# Redesigning a minibinder against hypoxanthine phosphoribosyltransferase from Bacillota bacterium

Target sequence: MKEMVMSQDEIQSVCQKLGSQLTQALIHEEKIPLFVGVMKGALNFFYSLIPNVKMEIFTDFVETSSYEGTQSTGTVTLTKDLSFNPDGRTVVIVEDVVDTGLSMKYLIAYLKSHYKPKRILICALFDKQAMRKEEVQVDFSGMVLKENKFLVGFGLDYRELERQLPYVYVPEEKDIQEMDALLDQDKAI

Starting binder sequence: SEAEERERRERYNRNLDRQFVQYFRRQGSRPDAFVQRFLQQMLQRAQREYAGDSARELEREIERV

In silico complex, binder last:
Amino acid sequence: MKEMVMSQDEIQSVCQKLGSQLTQALIHEEKIPLFVGVMKGALNFFYSLIPNVKMEIFTDFVETSSYEGTQSTGTVTLTKDLSFNPDGRTVVIVEDVVDTGLSMKYLIAYLKSHYKPKRILICALFDKQAMRKEEVQVDFSGMVLKENKFLVGFGLDYRELERQLPYVYVPEEKDIQEMDALLDQDKAI
Amino acid sequence: SEAEERERRERYNRNLDRQFVQYFRRQGSRPDAFVQRFLQQMLQRAQREYAGDSARELEREIERV
């Protein structure tokens, strides 16, 4: 039986709670805050979270990549930059998961070196502390994970499969084998 | 009031929907199956929840992606 990490209802409850926390933290800001989703993985979380932030905000998106071909290189590159100027604003980076912290450390350094944000906050659906290698603090999290679990669903994928699920689970070995077989069949056609 | 809050939420959601649609349109390529499903779910929510012509306007914007 698949391990359910966060059901559809739990995700909605977490987004409501996080939205309230973010509102309380930001309601007295002089400049409208900028929320930045890290695409493509954060799409579902961003879309569910933002309506629960009960104040005026600006939104934007960035894209990062940590691989050449199919292998991670340990190098993070920004493949799409901000369109909205973050200067003088509190920036909230919205991410689906922070694991090693490598991509987040790069993104924070990039924003600080190319722009003049007032401050940068991190909101992540999952804070995978067991995987942390970089000194990166997640300011708002939906769930802290102290064990290494591979998460699928709600924007999180296995080889691009199952991002569309309305929940997050840990696949069993048979689930991985079924997805691999489906992808092998797809390539053969 | 409740009516004022409902209108604020709808306006906020419409602006967010538009920003997502514009983001995907700027990619310059046909959206993959995941993005297509996401946009259809967005439209379905708009059809259930938005007043007036707002869902039809969103549908036209999505068609341009």
């Amino acid at each position: 039986m698949k391990e359910m990490v966060m059901s559809q209802d739990e995700i909605q409850s977490v987004c409501q709670k996080l939205g309230s926390q973010l509102t309380q933290a930001l309601i007295h800001e002089e400049k409208i805050p900028l929320f930045v989703g890290v695409m493509k993985g954060a799409l579902n979380f961003f879309y569910s979270l933002i309506p629960n932030v009960k104040m005026e905000i600006f939104t934007d998106f960035v894209e990062t990549s940590s691989y050449e071909g199919t292998q991670s290189t340990g190098t993070v590159t920004l493949t799409k930059d901000l369109s909205f100027n973050p200067d003088g604003r509190t920036v909230v980076i919205v991410e689906d998961v922070v694991d090693t912290g490598l991509s987040m450390k790069y993104l924070i350094a990039y924003l600080k070196s190319h722009y003049k944000p007032k401050r940068i906050l991190i909101c992540a659906l999952f804070d995978k502390q067991a995987m942390r290698k970089e000194e990166v603090q997640v300011d708002f999290s939906g769930m802290v994970l102290k064990e290494n679990k591979f998460l699928v669903g709600f924007g999180l994928d296995y080889r691009e499969l199952e991002r569309q699920l309305p929940y997050v689970y840990v696949p069993e070995e048979k689930d991985i084998q079924e997805m691999d077989a489906l992808l092998d069949q797809d390539k053969a056609i | 009031s409740e009516a004022e809050e409902r209108e604020r939420r709808e306006r906020y959601n419409r602006n967010l929907d538009r920003q997502f649609v514009q983001y995907f349109r700027r990619q310059g390529s046909r959206p993959d199956a995941f993005v297509q499903r996401f946009l259809q779910q967005m439209l379905q929510r708009a059809q259930r929840e938005y007043a007036g012509d707002s869902a039809r306007e969103l549908e036209r914007e999505i068609e341009r992606v």

Both the complexes and the binding outcomes described here were computed by models; none was measured.

## Y12F + F38L

The effect of Y12F + F38L on binding, judged against the parent sequence, was predicted to be a reduction, so the parent was kept. In the parent, binder Y12 on helix 1 lay against target I50, P51 and I57, while F38 on helix 2 lay against target L43 and Y47. The mutant had no reliable modelled placement, so its new contacts could not be read. Both replacements are still hydrophobic, and the pair alone cannot show which one mattered.

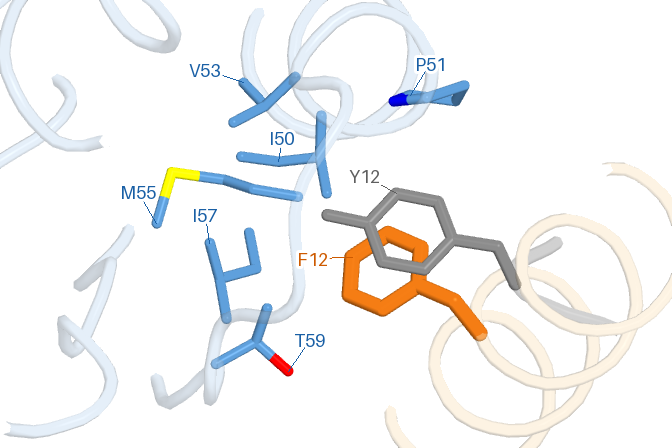
Close-up of Y12F, with the old side chain in gray, the new one in orange and target residues I50, P51, V53, M55, I57 and T59 in blue. Only one of the repeated predictions is pictured each time, with dashes for its possible hydrogen bonds; the text goes by what most predictions agree on, which may be fewer bonds.

## Q19N + F38L

This mutant, carrying Q19N + F38L, was predicted to underperform the parent sequence in binding the target, and the parent stayed in place. Binder Q19, on helix 1, had hydrogen-bonded to target T59, and F38 had covered L43 and Y47. No trustworthy pose emerged for the mutant. Asparagine keeps glutamine's amide but is shorter, so it may have reached T59 less well; F38L could equally have carried the loss.

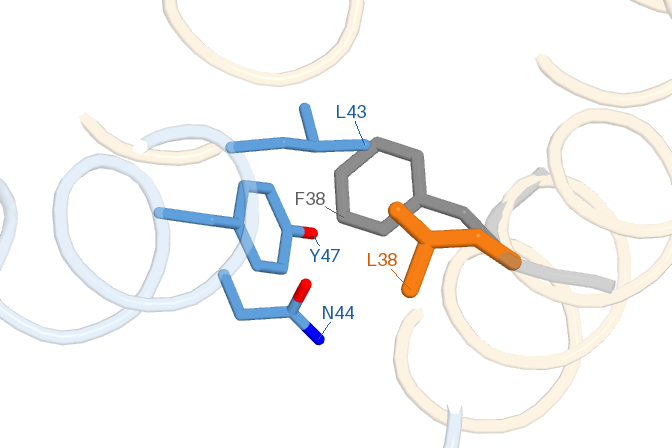
Close-up of F38L, laid onto the earlier design's pose, with target residues L43, N44 and Y47.

## E5K + F38P

Design note for E5K + F38P. Predicted outcome: a large loss of affinity. The parent sequence was retained. Binder E5, near the start of helix 1, had no steady contact with the target, whereas F38 sat in the middle of helix 2 against L43 and Y47. The mutant's placement was too uncertain to interpret. Proline is poorly tolerated inside helices and offers less surface than phenylalanine, which probably made F38P the costlier change, though the two were not separated.

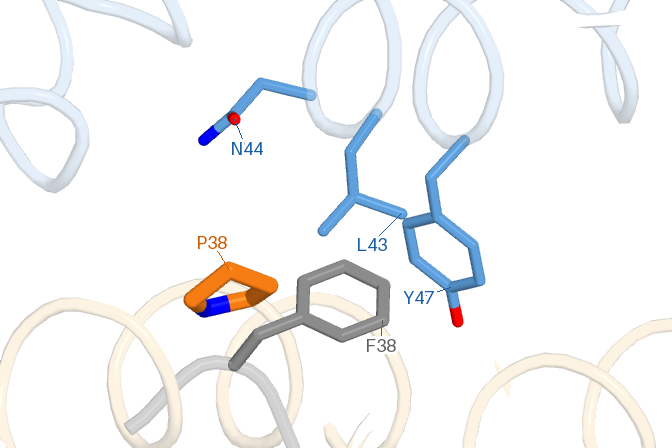
Close-up of F38P, with target residues L43, N44 and Y47.

## F38L alone

F38L was likely, relative to the parent sequence, to be detrimental to binding the target, according to the prediction, and it was not carried forward. Here the mutation stood by itself. Phenylalanine had covered target L43 and Y47; with leucine, the model gave no dependable pose. Leucine is smaller and lacks the aromatic ring, but it is still hydrophobic, and the available contacts do not explain why this background handled it poorly.

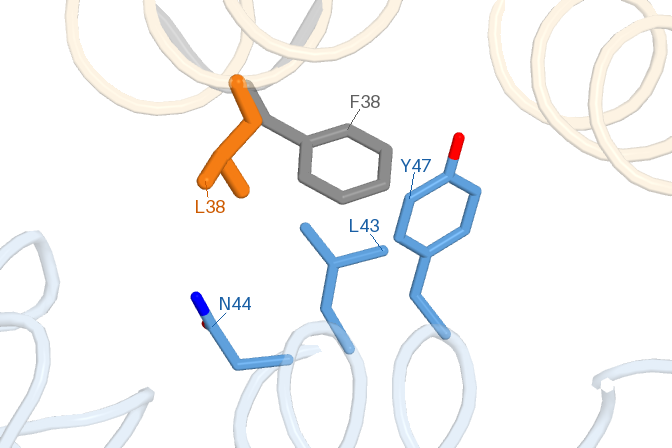
Close-up of F38L, laid onto the earlier design's pose, with target residues L43, N44 and Y47.

## D17P + Q19Y

D17P + Q19Y was predicted to weaken binding, and the parent sequence remained the reference. Both positions are on helix 1, where binder D17 had hydrogen-bonded to target Y47 and Q19 to target T59. The mutant's contacts could not be assigned with confidence. Proline cannot replace aspartate's polar side chain and tends to disrupt a helix, a likely source of trouble. Tyrosine can still hydrogen-bond but is much bulkier than glutamine, so its share of the loss is unknown.

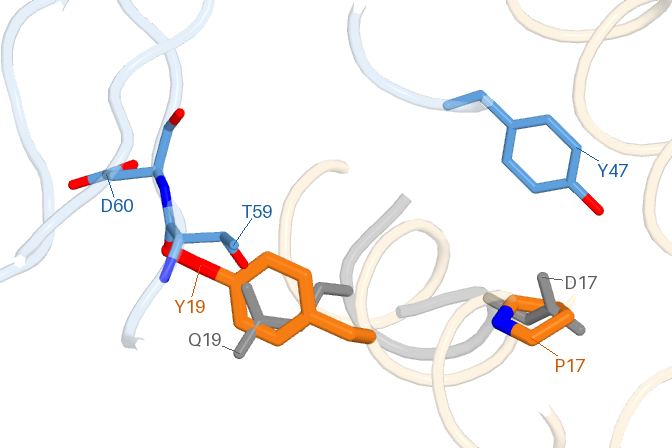
Close-up of Q19Y and D17P, with target residues Y47, T59 and D60.

## D32N + F34E

The effect of D32N + F34E on binding, judged against the parent sequence, was predicted to be a large reduction, and the parent was kept. Binder D32, in the loop before helix 2, had formed a salt bridge with target K40 while sitting near the like-charged E160. F34, on helix 2, had touched K40, L43, N44, R163 and Q164. No reliable pose was available for the mutant. Asparagine removes the charge that had paired with K40, a plausible cost, but the contribution of F34E cannot be separated from it.

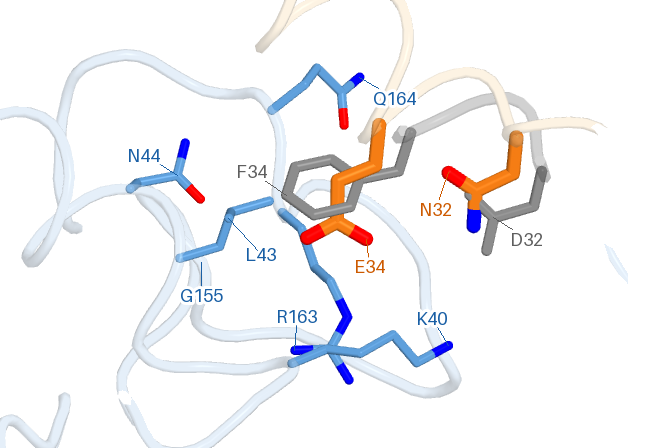
Close-up of F34E and D32N, with target residues K40, L43, N44, G155, R163 and Q164.

## R8D + R37Y

This mutant, carrying R8D + R37Y, was predicted to match the parent sequence in binding the target, and it was not adopted. Binder R8, on helix 1, had no steady target contact, and neither did its aspartate replacement. On helix 2, R37 had rested against target Q164, and tyrosine did the same. That preserved contact may explain the neutral result. D32 was no longer close to target E160, but easing this like-charge proximity brought no predicted benefit.

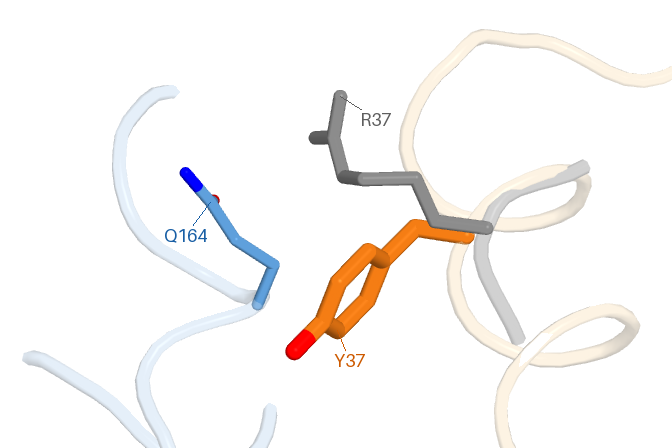
Close-up of R37Y, with target residue Q164.

## F20D + R37Q

Design note for F20D + R37Q. Predicted outcome: a large loss of affinity. The parent sequence was retained. Binder F20, on helix 1, had been surrounded by target L43, F46, Y47 and F61; R37 had touched only Q164. The mutant had no dependable pose. Aspartate puts a negative charge where the neighbours are mostly hydrophobic, so F20D is the likelier culprit, although R37Q was never tested apart from it.

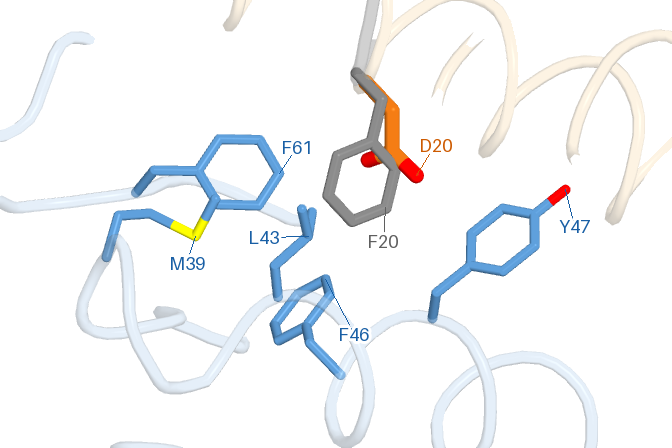
Close-up of F20D, laid onto the earlier design's pose, with target residues M39, L43, F46, Y47 and F61.

## Y12F + M42I

Y12F + M42I was likely, relative to the parent sequence, to be neutral for binding the target, again by prediction, and the parent stayed. At position 12 on helix 1, phenylalanine kept the contact with target I50 but lost those with P51 and I57. At position 42 on helix 2, isoleucine still met Y47, as methionine had. Both changes kept hydrophobic side chains, which may be why little shifted overall.

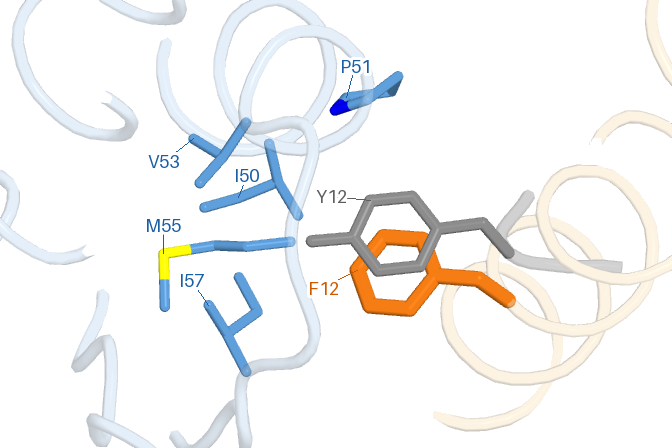
Close-up of Y12F, with target residues I50, P51, V53, M55 and I57.

## Y12Q + F34Q

Y12Q + F34Q was predicted to improve binding by a large margin, and it became the new parent sequence. The Q12 side chain hydrogen-bonded to the backbone of target I50 and V53 while still touching I50 and I57. Q34 gave up most of phenylalanine's contacts, keeping R163 and adding a hydrogen bond to the backbone of E160. Elsewhere, binder R8 now reached K54 and M55, while D17 lost its hydrogen bond to Y47. The new polar contacts plausibly helped, but the two mutations cannot be credited separately.

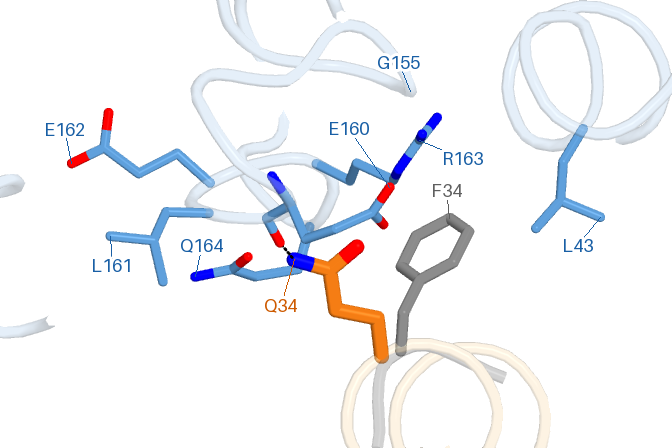
Close-up of F34Q, with target residues L43, G155, E160, L161, E162, R163 and Q164.

## F38L again

The effect of F38L on binding, judged against the new parent sequence, was predicted to be an improvement, and the mutation was carried forward. Leucine at position 38 on helix 2 touched target L43 and Y47, just as phenylalanine had. Around it, D17 regained its hydrogen bond to Y47, F20 met F46 and A33 met Q164, while Q34 lost its bond to the E160 backbone. The same mutation had been predicted to hurt the starting design, so its value depended on the background; the contacts do not fully show why.

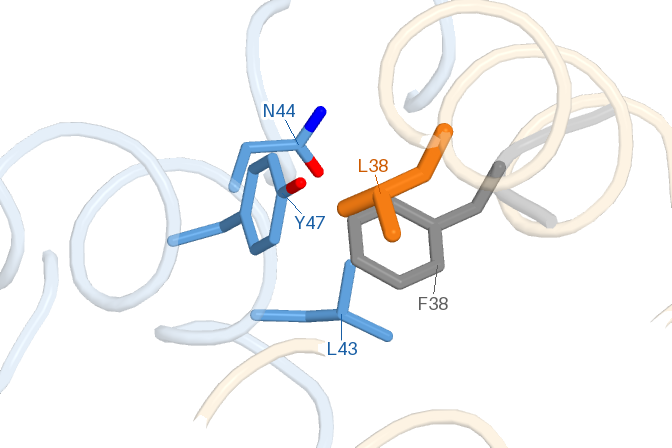
Close-up of F38L, with target residues L43, N44 and Y47.

## D53E

This mutant, carrying D53E, was predicted to match the parent sequence in binding the target, and it was not adopted. Binder position 53 is in a loop with no steady target contact, and that held for both residues. Glutamate is slightly longer than aspartate but carries the same charge, so a neutral result fits.

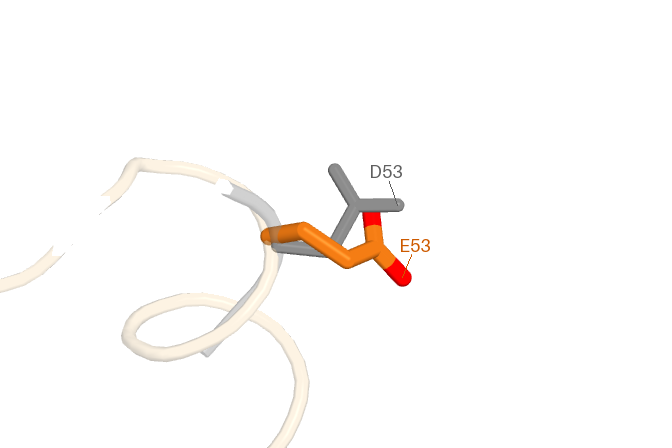
Close-up of D53E, where no target residue is close enough to be drawn.

## N13L + F20Y

Design note for N13L + F20Y. Predicted outcome: a gain of affinity. This mutant became the parent sequence. Both positions are on helix 1. L13 kept asparagine's contact with target P51 and offered it a more hydrophobic surface. Y20 held on to L43, F46, Y47 and F61, and its side chain added hydrogen bonds to the backbone of L43 and Y47. Those bonds may account for part of the gain, but N13L came with them and may have contributed.

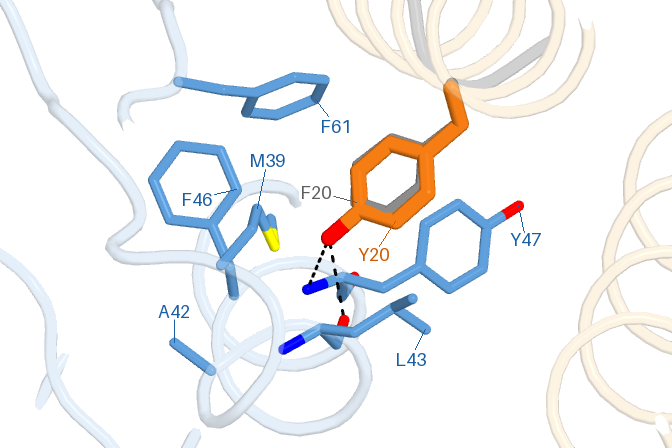
Close-up of F20Y, with target residues M39, A42, L43, F46, Y47 and F61.

## Y20W

Y20W was likely, relative to the parent sequence, to be strongly detrimental to binding the target, by prediction, and it was dropped. Tryptophan still lay against target L43, F46, Y47 and F61, and it even added M39. It lost tyrosine's hydrogen bonds to the backbone of L43 and Y47, while Q12 and D17 each lost a packing contact nearby. Because this mutation was tested alone, the loss belongs to it; greater bulk and the missing hydrogen bonds are the probable reasons.

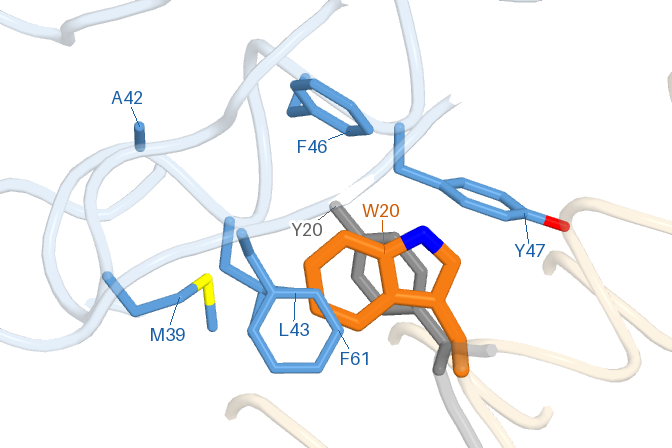
Close-up of Y20W, with target residues M39, A42, L43, F46, Y47 and F61.

## Y23M + L38E

Y23M + L38E was predicted to weaken binding severely, and the parent sequence was kept. Binder Y23, on helix 1, had touched target M39, F61 and E63 and hydrogen-bonded to E63; L38 had covered L43 and Y47. The mutant's pose was not reliable. Methionine cannot replace tyrosine's hydrogen bond, and glutamate brings charge to a largely hydrophobic spot. Either could have done the damage.

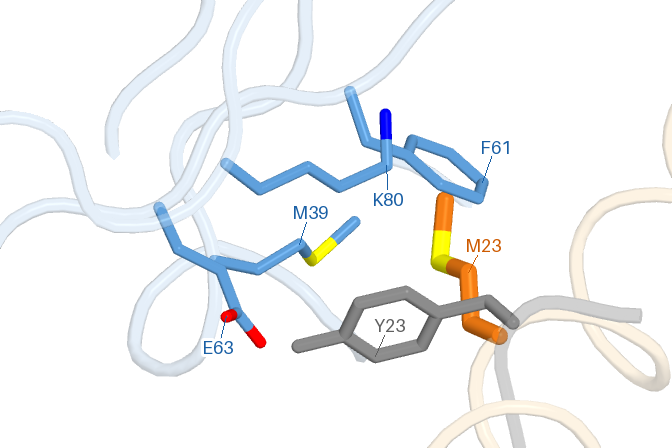
Close-up of Y23M, laid onto the earlier design's pose, with target residues M39, F61, E63 and K80.

## Q27D

The effect of Q27D on binding, judged against the parent sequence, was predicted to be neutral, so the parent stood. Binder Q27, near the end of helix 1, had made only marginal contact with target E63, and aspartate made none. Neighbouring R26 gained a salt bridge with E63 and a contact with K80, yet no net benefit was predicted. Aspartate shares E63's negative charge, which may have offset that gain.

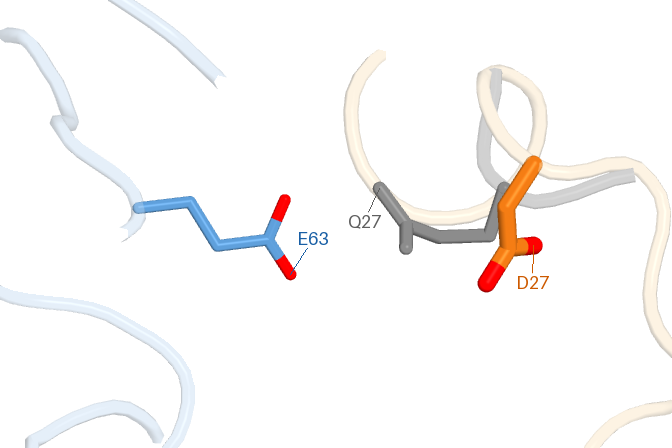
Close-up of Q27D, with target residue E63.

## The final binder

The best design was the parent left standing after N13L + F20Y. It carried Y12Q, N13L, F20Y, F34Q and F38L, and was predicted to bind far better than the starting design.

Final binder sequence: SEAEERERRERQLRNLDRQYVQYFRRQGSRPDAQVQRLLQQMLQRAQREYAGDSARELEREIERV

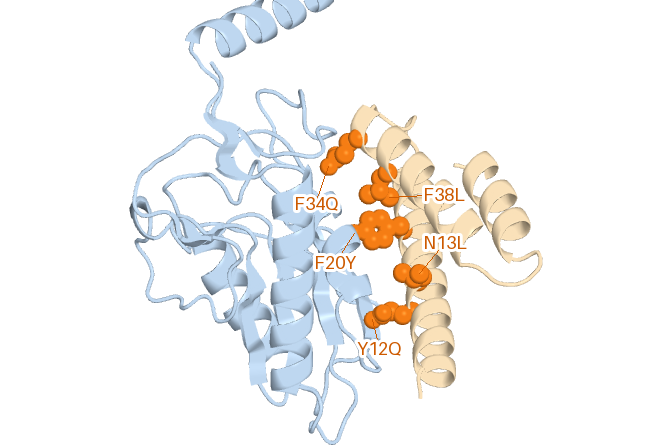
The whole final complex, with the target in pale blue, the binder in pale orange and the side chains that differ from the start as orange spheres.

## What this target wants from a binder

The predictions favor a helix 1 that combines hydrophobic cover with well-placed polar groups. Position 20 carries much of the interface: it favors tyrosine, which fills the space among target L43, F46, Y47 and F61 and also hydrogen-bonds. Tryptophan was clearly disfavored there, and aspartate probably was too. Position 12 seems to suit glutamine, which bonds to the I50 and V53 backbone, though its benefit was never separated from F34Q. Leucine at 13 against P51 is promising with the same caution.

Q19, D17 and Y23 are best left alone, as they hydrogen-bond to T59, Y47 and E63. The mutants that changed them were all predicted to be worse, but always with a second mutation present.

On helix 2, position 38 needs a hydrophobic side chain against L43 and Y47. Leucine was favored only after Y12Q + F34Q; proline and glutamate appeared in heavily disfavored pairs. Position 34 accepted glutamine within a strong pair, while glutamate appeared in a poor one. Positions 27 and 53 tolerated the conservative or peripheral changes tried, so they offer little leverage.

Above all, the predictions favor avoiding charge in the hydrophobic patch, proline within the helices and extra bulk at position 20, and retesting a rejected mutation once its surroundings have changed.